# Side-chain swaps in a minibinder against ApaG

The binder covers a patch of β-strands and an adjoining glycine-rich loop on ApaG from Pseudomonas paraeruginosa, a surface that mixes hydrophobic side chains, charges and exposed backbone.

Target sequence: MSDTQHQVNVRVDTRYLPEQSAPEQNRFAFAYTVTIENRGEVSAQLLSRHWIITDGDGRTQEVRGAGVVGEQPLIAPGAQHTYTSGTVLATRVGSMRGSYQMLGSDGVAFDAAIPVFRLAVPGALH

Starting 64-residue binder: QDPEFDIPYSPAILLALKKLATGLSVTFEKDGDNITVTFAKKDAKKGREVMEKVAKEHMVFPLP

Modelled complex:
């Protein structure tokens, strides 16, 4: 039995940004659009984010910060919040994963997991 | 919390930010190839609007 009060689903769509990349300088830019859906029974406020970014050479970078794009949205049951952000890798492929630190309207803190997703220049080999 | 935005730095982006954020309580801090923009909480909504406009006009995205 999972916690039915605090269920937040996170899905991510990505795209490569050739105009903001410089492959000859090993800079590969991507946009990612995150949709955060509250499937639980209480409102949940997104307080902070934690990202783990891994490039194709296995190098990792961690990012923590308040909110997302200047917001700490309060997401009602059945509602969602969507935002777009960008990242730069030194390799043509990599991945991102992490979590959001959420606070329920019932006063309970919990994490919403961000499942790992891939970033890849179109046509890049595994 | 005072909202913070990290975006890629260029002189054109900084100029656009200063123009569009006229009258708002905002600070700018350059950090290498990026600039951190912090708005006072009272200006959070207008600050997001500024950042959205700059991002669209300059084809950049807030960083992770």
């Amino acid at each position: 039995m999972s916690d039915t009060q605090h269920q937040v689903n996170v899905r991510v769509d990505t795209r490569y940004l050739p105009e903001q990349s410089a492959p000859e300088q090993n800079r590969f830019a991507f946009a990612y659009t995150v949709t955060i859906e509250n499937r639980g029974e209480v409102s949940a406020q997104l307080l902070s984010r934690h990202w783990i970014i891994t490039d194709g050479d296995g190098r990792t970078q961690e990012v923590r910060g308040a909110g997302v794009v200047g917001e700490q949205p309060l997401i009602a049951p059945g509602a969602q919040h969507t935002y777009t952000s960008g990242t730069v890798l030194a390799t043509r492929v990599g991945s991102m994963r992490g979590s959001y630190q959420m606070l329920g309207s019932d006063g309970v803190a919990f994490d919403a997991a961000i499942p790992v997703f891939r970033l890849a220049v179109p046509g890049a080999l595994h | 919390q005072d909202p913070e935005f990290d975006i890629p730095y260029s002189p054109a982006i900084l100029l656009a930010l200063k123009k569009l954020a006229t009258g708002l309580s905002v600070t700018f801090e350059k950090d290498g190839d990026n600039i951190t923009v912090t708005f006072a909480k009272k200006d959070a909504k207008k600050g997001r609007e500024v950042m959205e406009k700059v991002a669209k006009e300059h084809m950049v995205f807030p960083l992770p």

Every structure and outcome here is computed, and none is measured. Each trial alters the parent sequence, meaning the best design so far, and swapped residues always belong to the binder.

## Trial 1: P62F

Pro62 rests against target Val69 and hydrogen-bonds through its backbone to target Ser85 and Gly86. Is P62F a gain, a loss or a wash?

Prediction: A gain, and the swap is kept. Phe62 retains those contacts, while binder Glu4 and Arg48 gain hydrogen bonds to the backbone of target Gly70 and Val69, respectively. Removing proline's constraint may let the binder settle better.

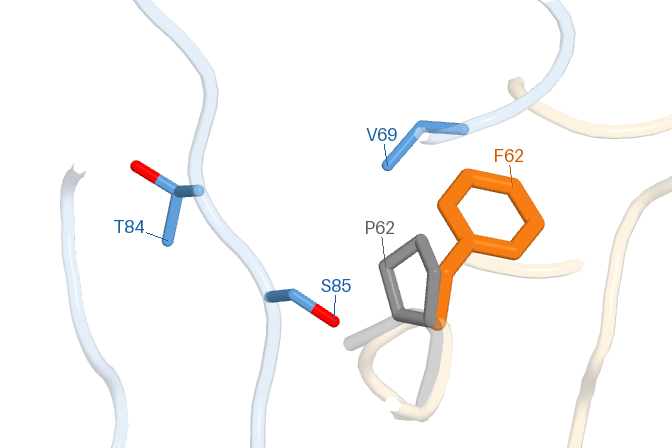
P62F, with the old side chain gray, the new one orange, and target Val69, Thr84 and Ser85 blue. Only one of the repeated predictions is pictured each time, with dashes for its possible hydrogen bonds; the text counts only contacts that most of the models share.

## Trial 2: Q1N+L63Q+P64K

Gln1 touches target Gln72, Leu63's backbone bonds to target Ser85, and Pro64 nestles against target Tyr32, Trp51, Ile53 and Thr87. What is the expected outcome?

Prediction: Probably much weaker binding. No reliable placement emerges, perhaps because charged lysine suits proline's largely hydrophobic site poorly.

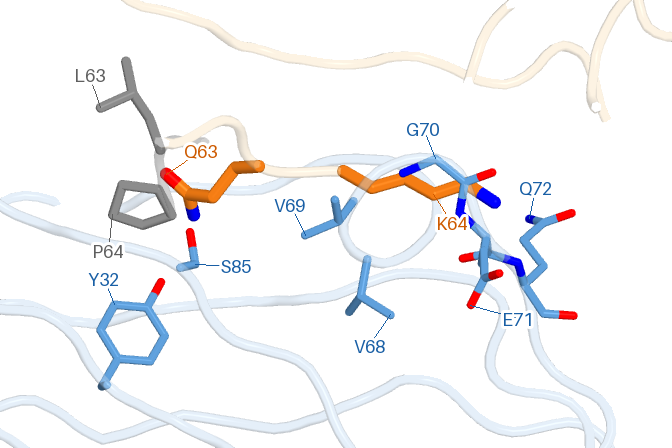
P64K and L63Q, overlaid on the earlier pose, near target Tyr32, Val69 and Ser85.

## Trial 3: E4Q+L63D+P64K

Glu4 pairs backbones with target Gly70, Leu63 bonds to target Ser85, and Pro64 meets target Tyr32 and Trp51. Do these swaps leave binding better or worse?

Prediction: Far worse. Asp63 reaches target Arg49 and Val69, but Lys64 leaves the aromatic residues for target Gln61 and Val63, and binder Phe62 loses its bond to target Gly86. The losses apparently outweigh the gains.

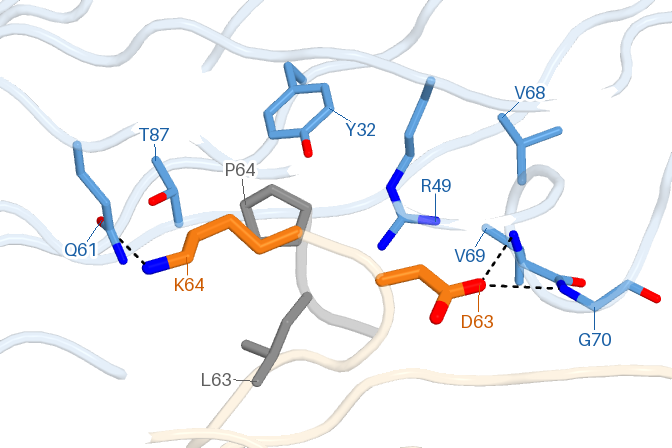
P64K and L63D among target Tyr32, Arg49, Gln61 and Val69.

## Trial 4: E4P+F62L+L63V

Backbone bonds link Glu4 to target Gly70, Phe62 to target Ser85 and Gly86, and Leu63 to target Ser85. Do these swaps bring stronger binding?

Prediction: No, binding weakens. Pro4 loses the Gly70 bond, plausibly because proline lacks an amide hydrogen. Leu62 only grazes its partners, and binder Val63 bonds to target Arg49 instead.

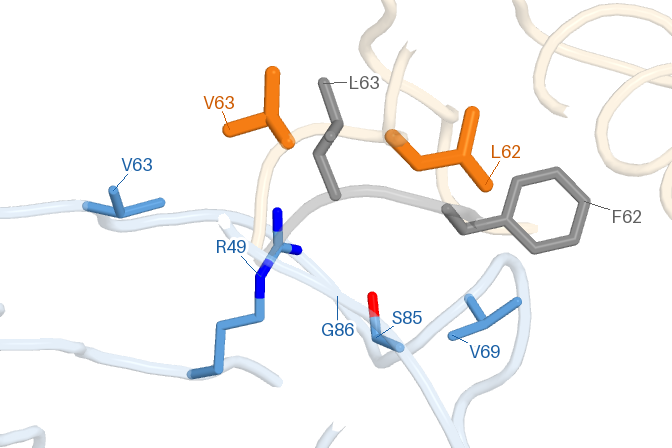
F62L and L63V beside target Arg49, Val69, Ser85 and Gly86.

## Trial 5: M59K+F61L

Met59 brushes target Gln20, while Phe61 lies across target Leu17, Ala31 and Thr84 through Gly86. Does this variant outperform the parent sequence?

Prediction: Yes, and both swaps carry forward. Lys59's backbone bonds to target Gln20, and Leu61 keeps target Ala31, Ser85 and Gly86. A smaller hydrophobic group seems sufficient here, though neither swap can be credited alone.

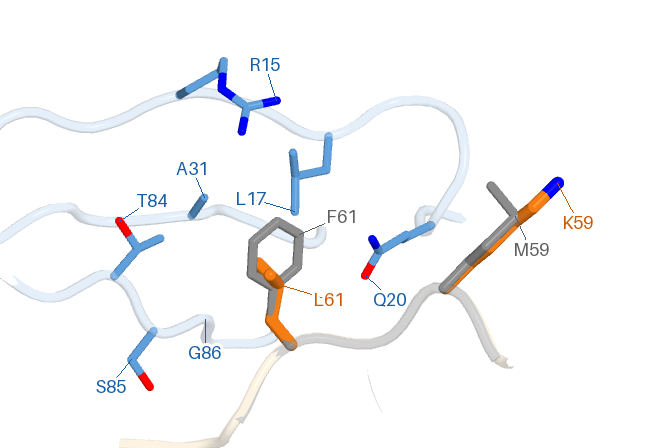
F61L and M59K with target Leu17, Gln20, Ala31 and Ser85.

## Trial 6: P3A+F28I+T38V

Pro3 sits against target Gly70, whereas the strand residues Phe28 and Thr38 have no lasting target contact. Is this an improvement or a regression?

Prediction: A large regression. Ala3 loses hold of Gly70, and binder Arg48 loses target Val69 and Glu71. Changes in strand shape or internal packing may be responsible.

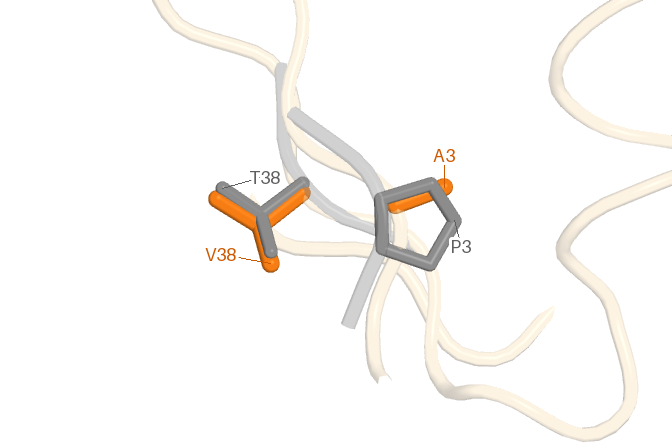
P3A and T38V, with the old binder overlaid on the new pose and no target residue close enough to draw.

## Trial 7: E4Q+V60T

Glu4 shares a backbone bond with target Gly70, and Val60 skims target Gln20. Gain, loss or wash?

Prediction: A loss. Gln4 keeps its bond and adds one to the backbone of target Ala66, while Thr60 still skims Gln20. These contacts do not explain the decline.

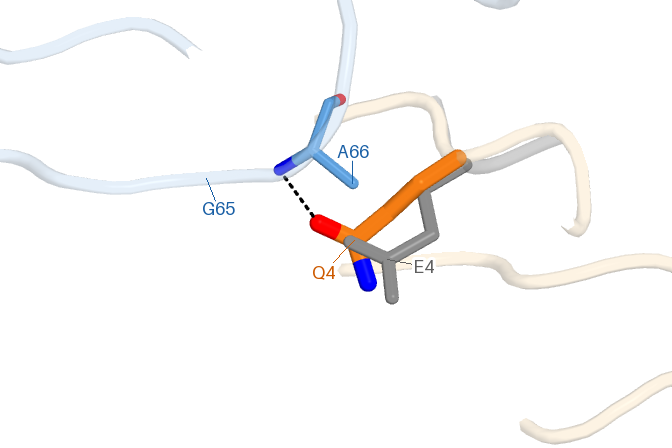
E4Q beside target Gly65 and Ala66.

## Trial 8: P3A

Pro3, in the binder's first strand, leans on target Gly70. What should be expected from this swap alone?

Prediction: Probably greatly diminished binding. The binder finds no dependable position, suggesting that proline's rigidity helps align this strand in the parent sequence.

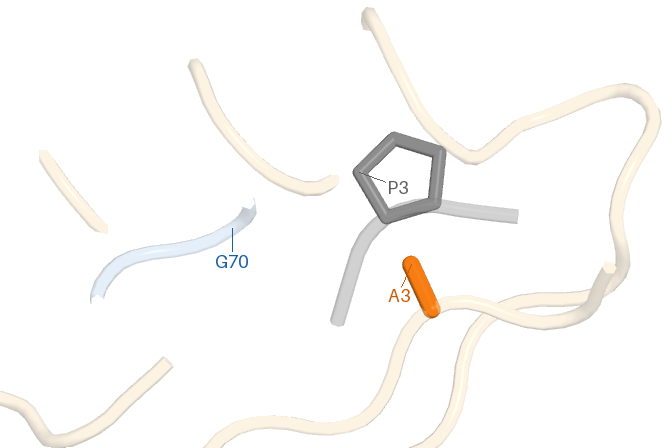
P3A next to target Gly70.

## Trial 9: T38V

Thr38, in the third strand, makes no persistent target contact. Does valine leave binding better or worse?

Prediction: Neither; binding looks about equal, and the swap is not kept. Val38 is similar in size and also stays off the interface, which probably explains the tie.

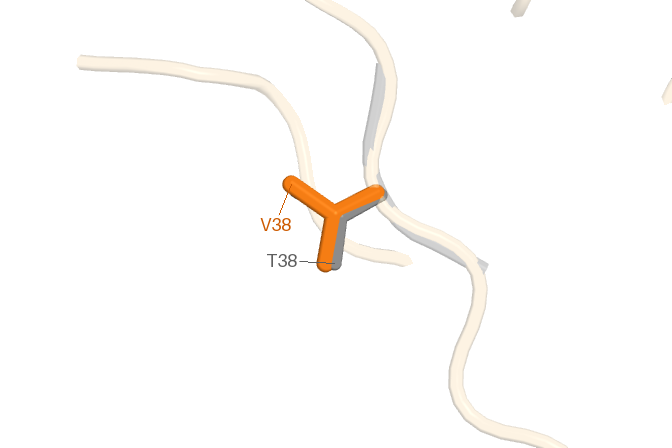
T38V, with no target residue near enough to show.

## Trial 10: P3A+T38V+P64D

Pro3 touches target Gly70, Thr38 is off the interface, and Pro64 lies against target Tyr32, Trp51, Ile53 and Met96. Does this combination strengthen binding?

Prediction: No; it roughly matches the parent sequence, which stays. Ala3 holds Gly70, while Asp64 forms a salt bridge with target Arg49 and backbone bonds to target Trp51, Tyr83 and Ser85. This polar network may offset the loss of both prolines.

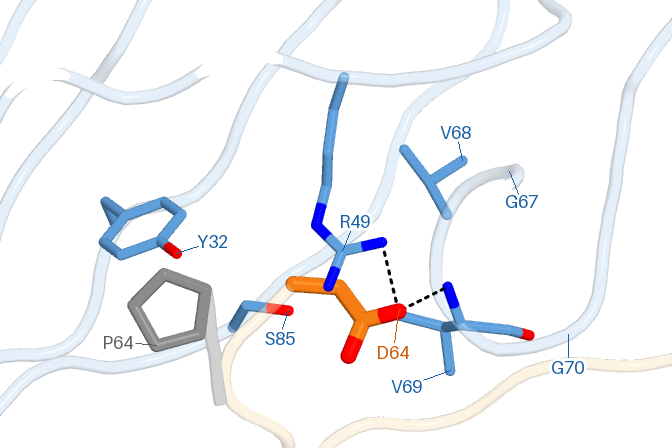
P64D among target Tyr32, Arg49, Val69 and Ser85.

## Trial 11: D6W+R48F+F62N

Asp6 and Arg48 form salt bridges with target Arg49 and Glu71, respectively, and Phe62 covers target Val69. Does this variant outperform the parent sequence?

Prediction: No, it underperforms badly, with no trustworthy docked arrangement. Aromatic rings cannot replace the charge pairs, and asparagine offers Val69 little hydrophobic surface, so any of the swaps could contribute.

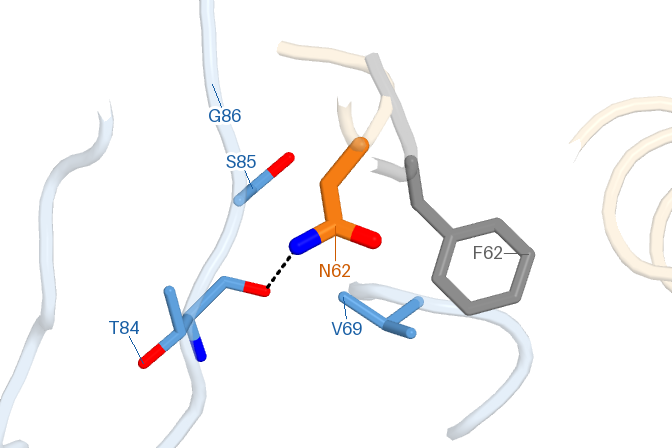
F62N near target Val69, Ser85 and Gly86.

## Trial 12: F62Y+L63G+P64K

Phe62 contacts target Val69, Leu63 bonds to target Ser85, and Pro64 meets target Tyr32 and Trp51. Improvement or regression?

Prediction: A severe regression. The binding geometry becomes uncertain, possibly because glycine loosens the tail while lysine brings positive charge near target Arg49.

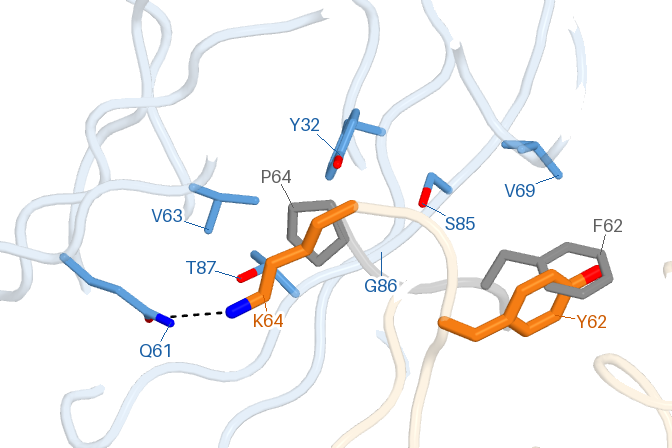
P64K and F62Y with target Tyr32, Gln61, Val69 and Ser85.

## Trial 13: T22K+P64D

Thr22 occupies a loop with no stable target contact, and Pro64 rests on the target patch around Trp51. Gain, loss or wash?

Prediction: A large loss. Asp64 pairs with target Arg49, but the binder shifts, and the bonds to target Trp51, Tyr83 and Ser85 seen in trial 10 are absent. Lys22 gains no contact. The salt bridge by itself appears insufficient.

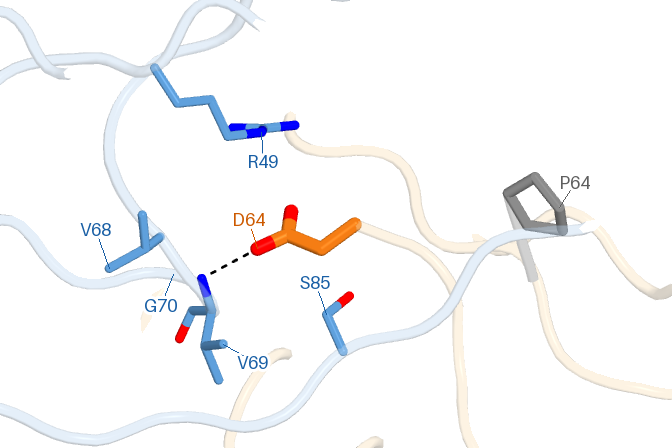
P64D near target Arg49, Val69 and Ser85, with the old binder overlaid on the new pose.

## Trial 14: F5V

Phe5, in the first strand, spans target Val69 and Gly70. What is the expected outcome with valine?

Prediction: Probably far weaker binding. Val5 reaches only Val69, and binder Gln1, Arg48 and Pro64 also lose contacts. The broad ring likely steadies the binder over glycine's exposed backbone.

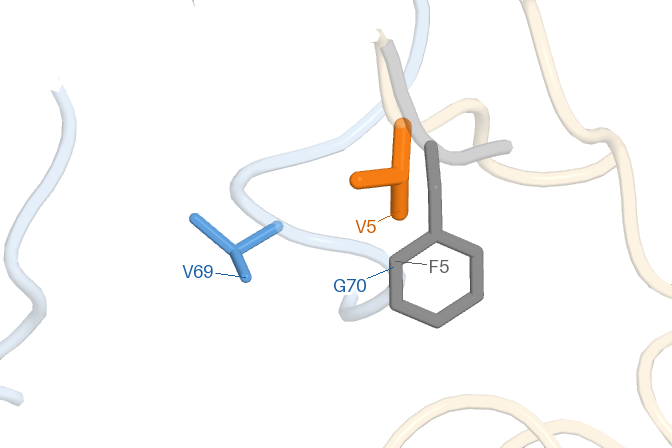
F5V against target Val69 and Gly70.

## Trial 15: L61K+F62P+P64A

Leu61 touches target Ala31, Phe62 target Val69, and Pro64 the target patch around Trp51. Is binding better or worse after these swaps?

Prediction: Much worse. No convincing complex forms, plausibly because the tail gives up hydrophobic surface at several positions together.

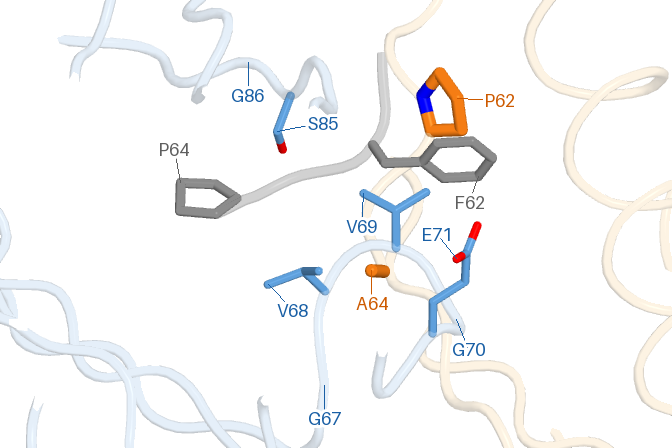
P64A and F62P, superposed on the earlier pose, near target Val69, Ser85 and Gly86.

## Trial 16: P3A+N34K+P64D

Pro3 meets target Gly70, Asn34 in the third strand has no regular target partner, and Pro64 lies against target Tyr32 and Trp51. Do these swaps bring stronger binding?

Prediction: Yes, and all three are kept. Ala3 retains Gly70, Lys34 grazes target Val63, and binder Glu4 gains target Ala66. Asp64's side chain pairs with target Arg49 and bonds to the backbone of target Val69, while its own backbone bonds to target Tyr32, Arg49, Trp51, Tyr83 and Ser85.

Together with trials 8, 10 and 13, this suggests that Ala3 and Asp64 work as a pair. Lys34 may supply the edge over trial 10, but its faint contact hardly explains how.

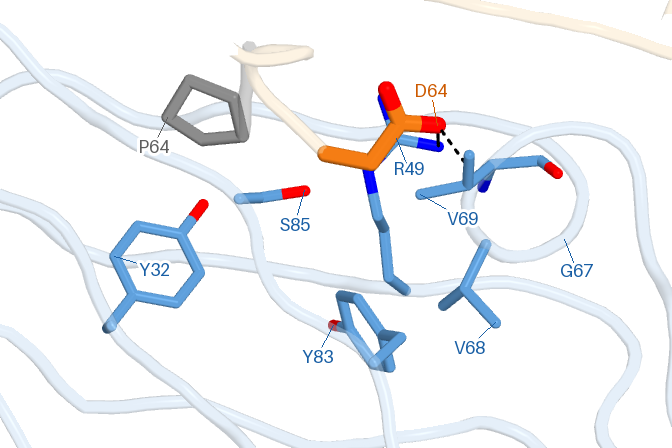
P64D among target Tyr32, Arg49, Val69, Tyr83 and Ser85.

## Trial 17: Q1L

Gln1 now hydrogen-bonds to target Gln45. Does Q1L outperform the parent sequence?

Prediction: No, it underperforms. Leu1 rests on target Gln72 instead, which apparently fails to repay the lost hydrogen bond.

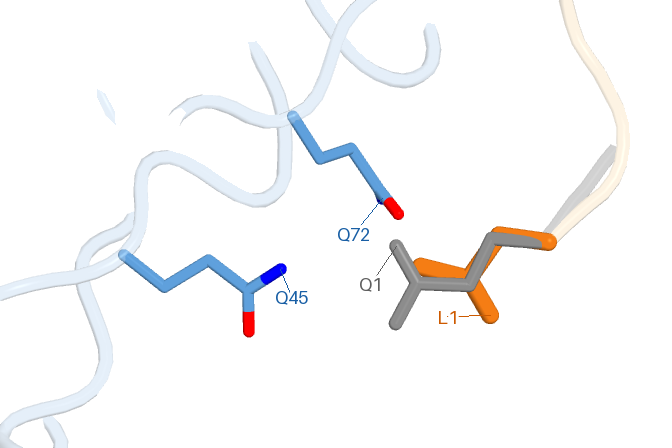
Q1L with target Gln45 and Gln72.

## Trial 18: D64A

Asp64's side chain engages target Arg49 and the backbone of target Val69. Is alanine an improvement or a regression?

Prediction: A regression. Ala64 keeps backbone bonds to target Trp51, Tyr83 and Ser85 but loses the salt bridge and the bonds to target Val69 and Tyr32. The acidic side chain therefore seems to contribute in its own right.

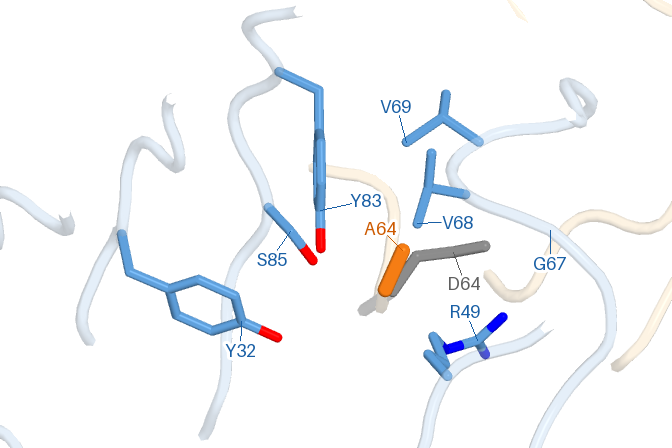
D64A beside target Arg49, Val69, Tyr83 and Ser85.

## Trial 19: E4K+D6E+D64N

Glu4 bonds to target Ala66 and Gly70, while Asp6 and Asp64 both pair with target Arg49. Gain, loss or wash?

Prediction: A heavy loss, with no credible placement. Reversing one charge, lengthening an acidic side chain and neutralizing another may together disrupt the polar contacts.

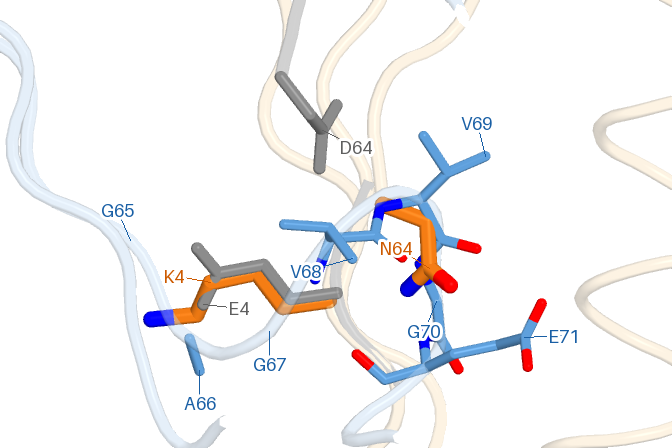
D64N and E4K, overlaid on the earlier pose, along target Gly65 through Glu71.

## The overall best design

The best design comes from trial 16 and carries P3A+N34K+M59K+F61L+P62F+P64D. Its interface is modelled with confidence, and it is predicted to bind far better than the starting design.

Final sequence: QDAEFDIPYSPAILLALKKLATGLSVTFEKDGDKITVTFAKKDAKKGREVMEKVAKEHKVLFLD

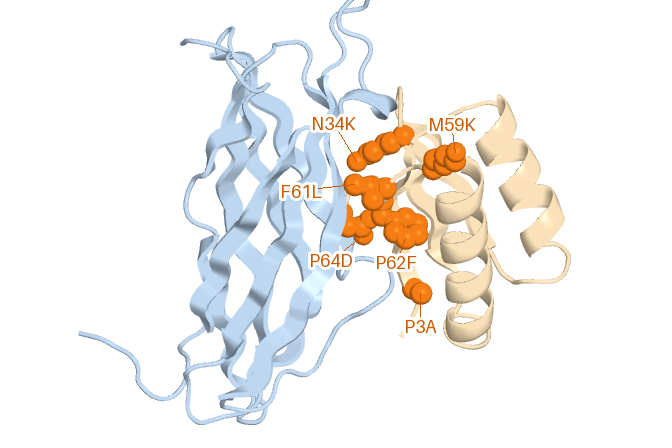
The final complex, with the target pale blue, the binder pale orange and side chains that differ from the start as orange spheres.

## What this target wants from a binder

The predictions favor a binder that holds ApaG with both ends of its chain. At the amino end, they favor polar Gln1 for target Gln45, Glu4 along target Ala66 and Gly70, and a broad ring at position 5 over target Val69 and Gly70. Binder Asp6 and Arg48 complement the charges of target Arg49 and Glu71, although neither is tested alone.

In the tail, they favor Lys59 together with hydrophobic Leu61, then phenylalanine at 62, whose backbone bonds to target Ser85 and Gly86. Position 64 does best as an aspartate facing target Arg49, in the company of binder Ala3 and Lys34.

The predictions argue against shrinking Phe5, putting leucine at position 1, removing the acid at 64, or introducing either Ala3 or Asp64 without the other. Every variant with lysine at 64 or a replacement for Phe62 also fares worse, though always alongside other swaps.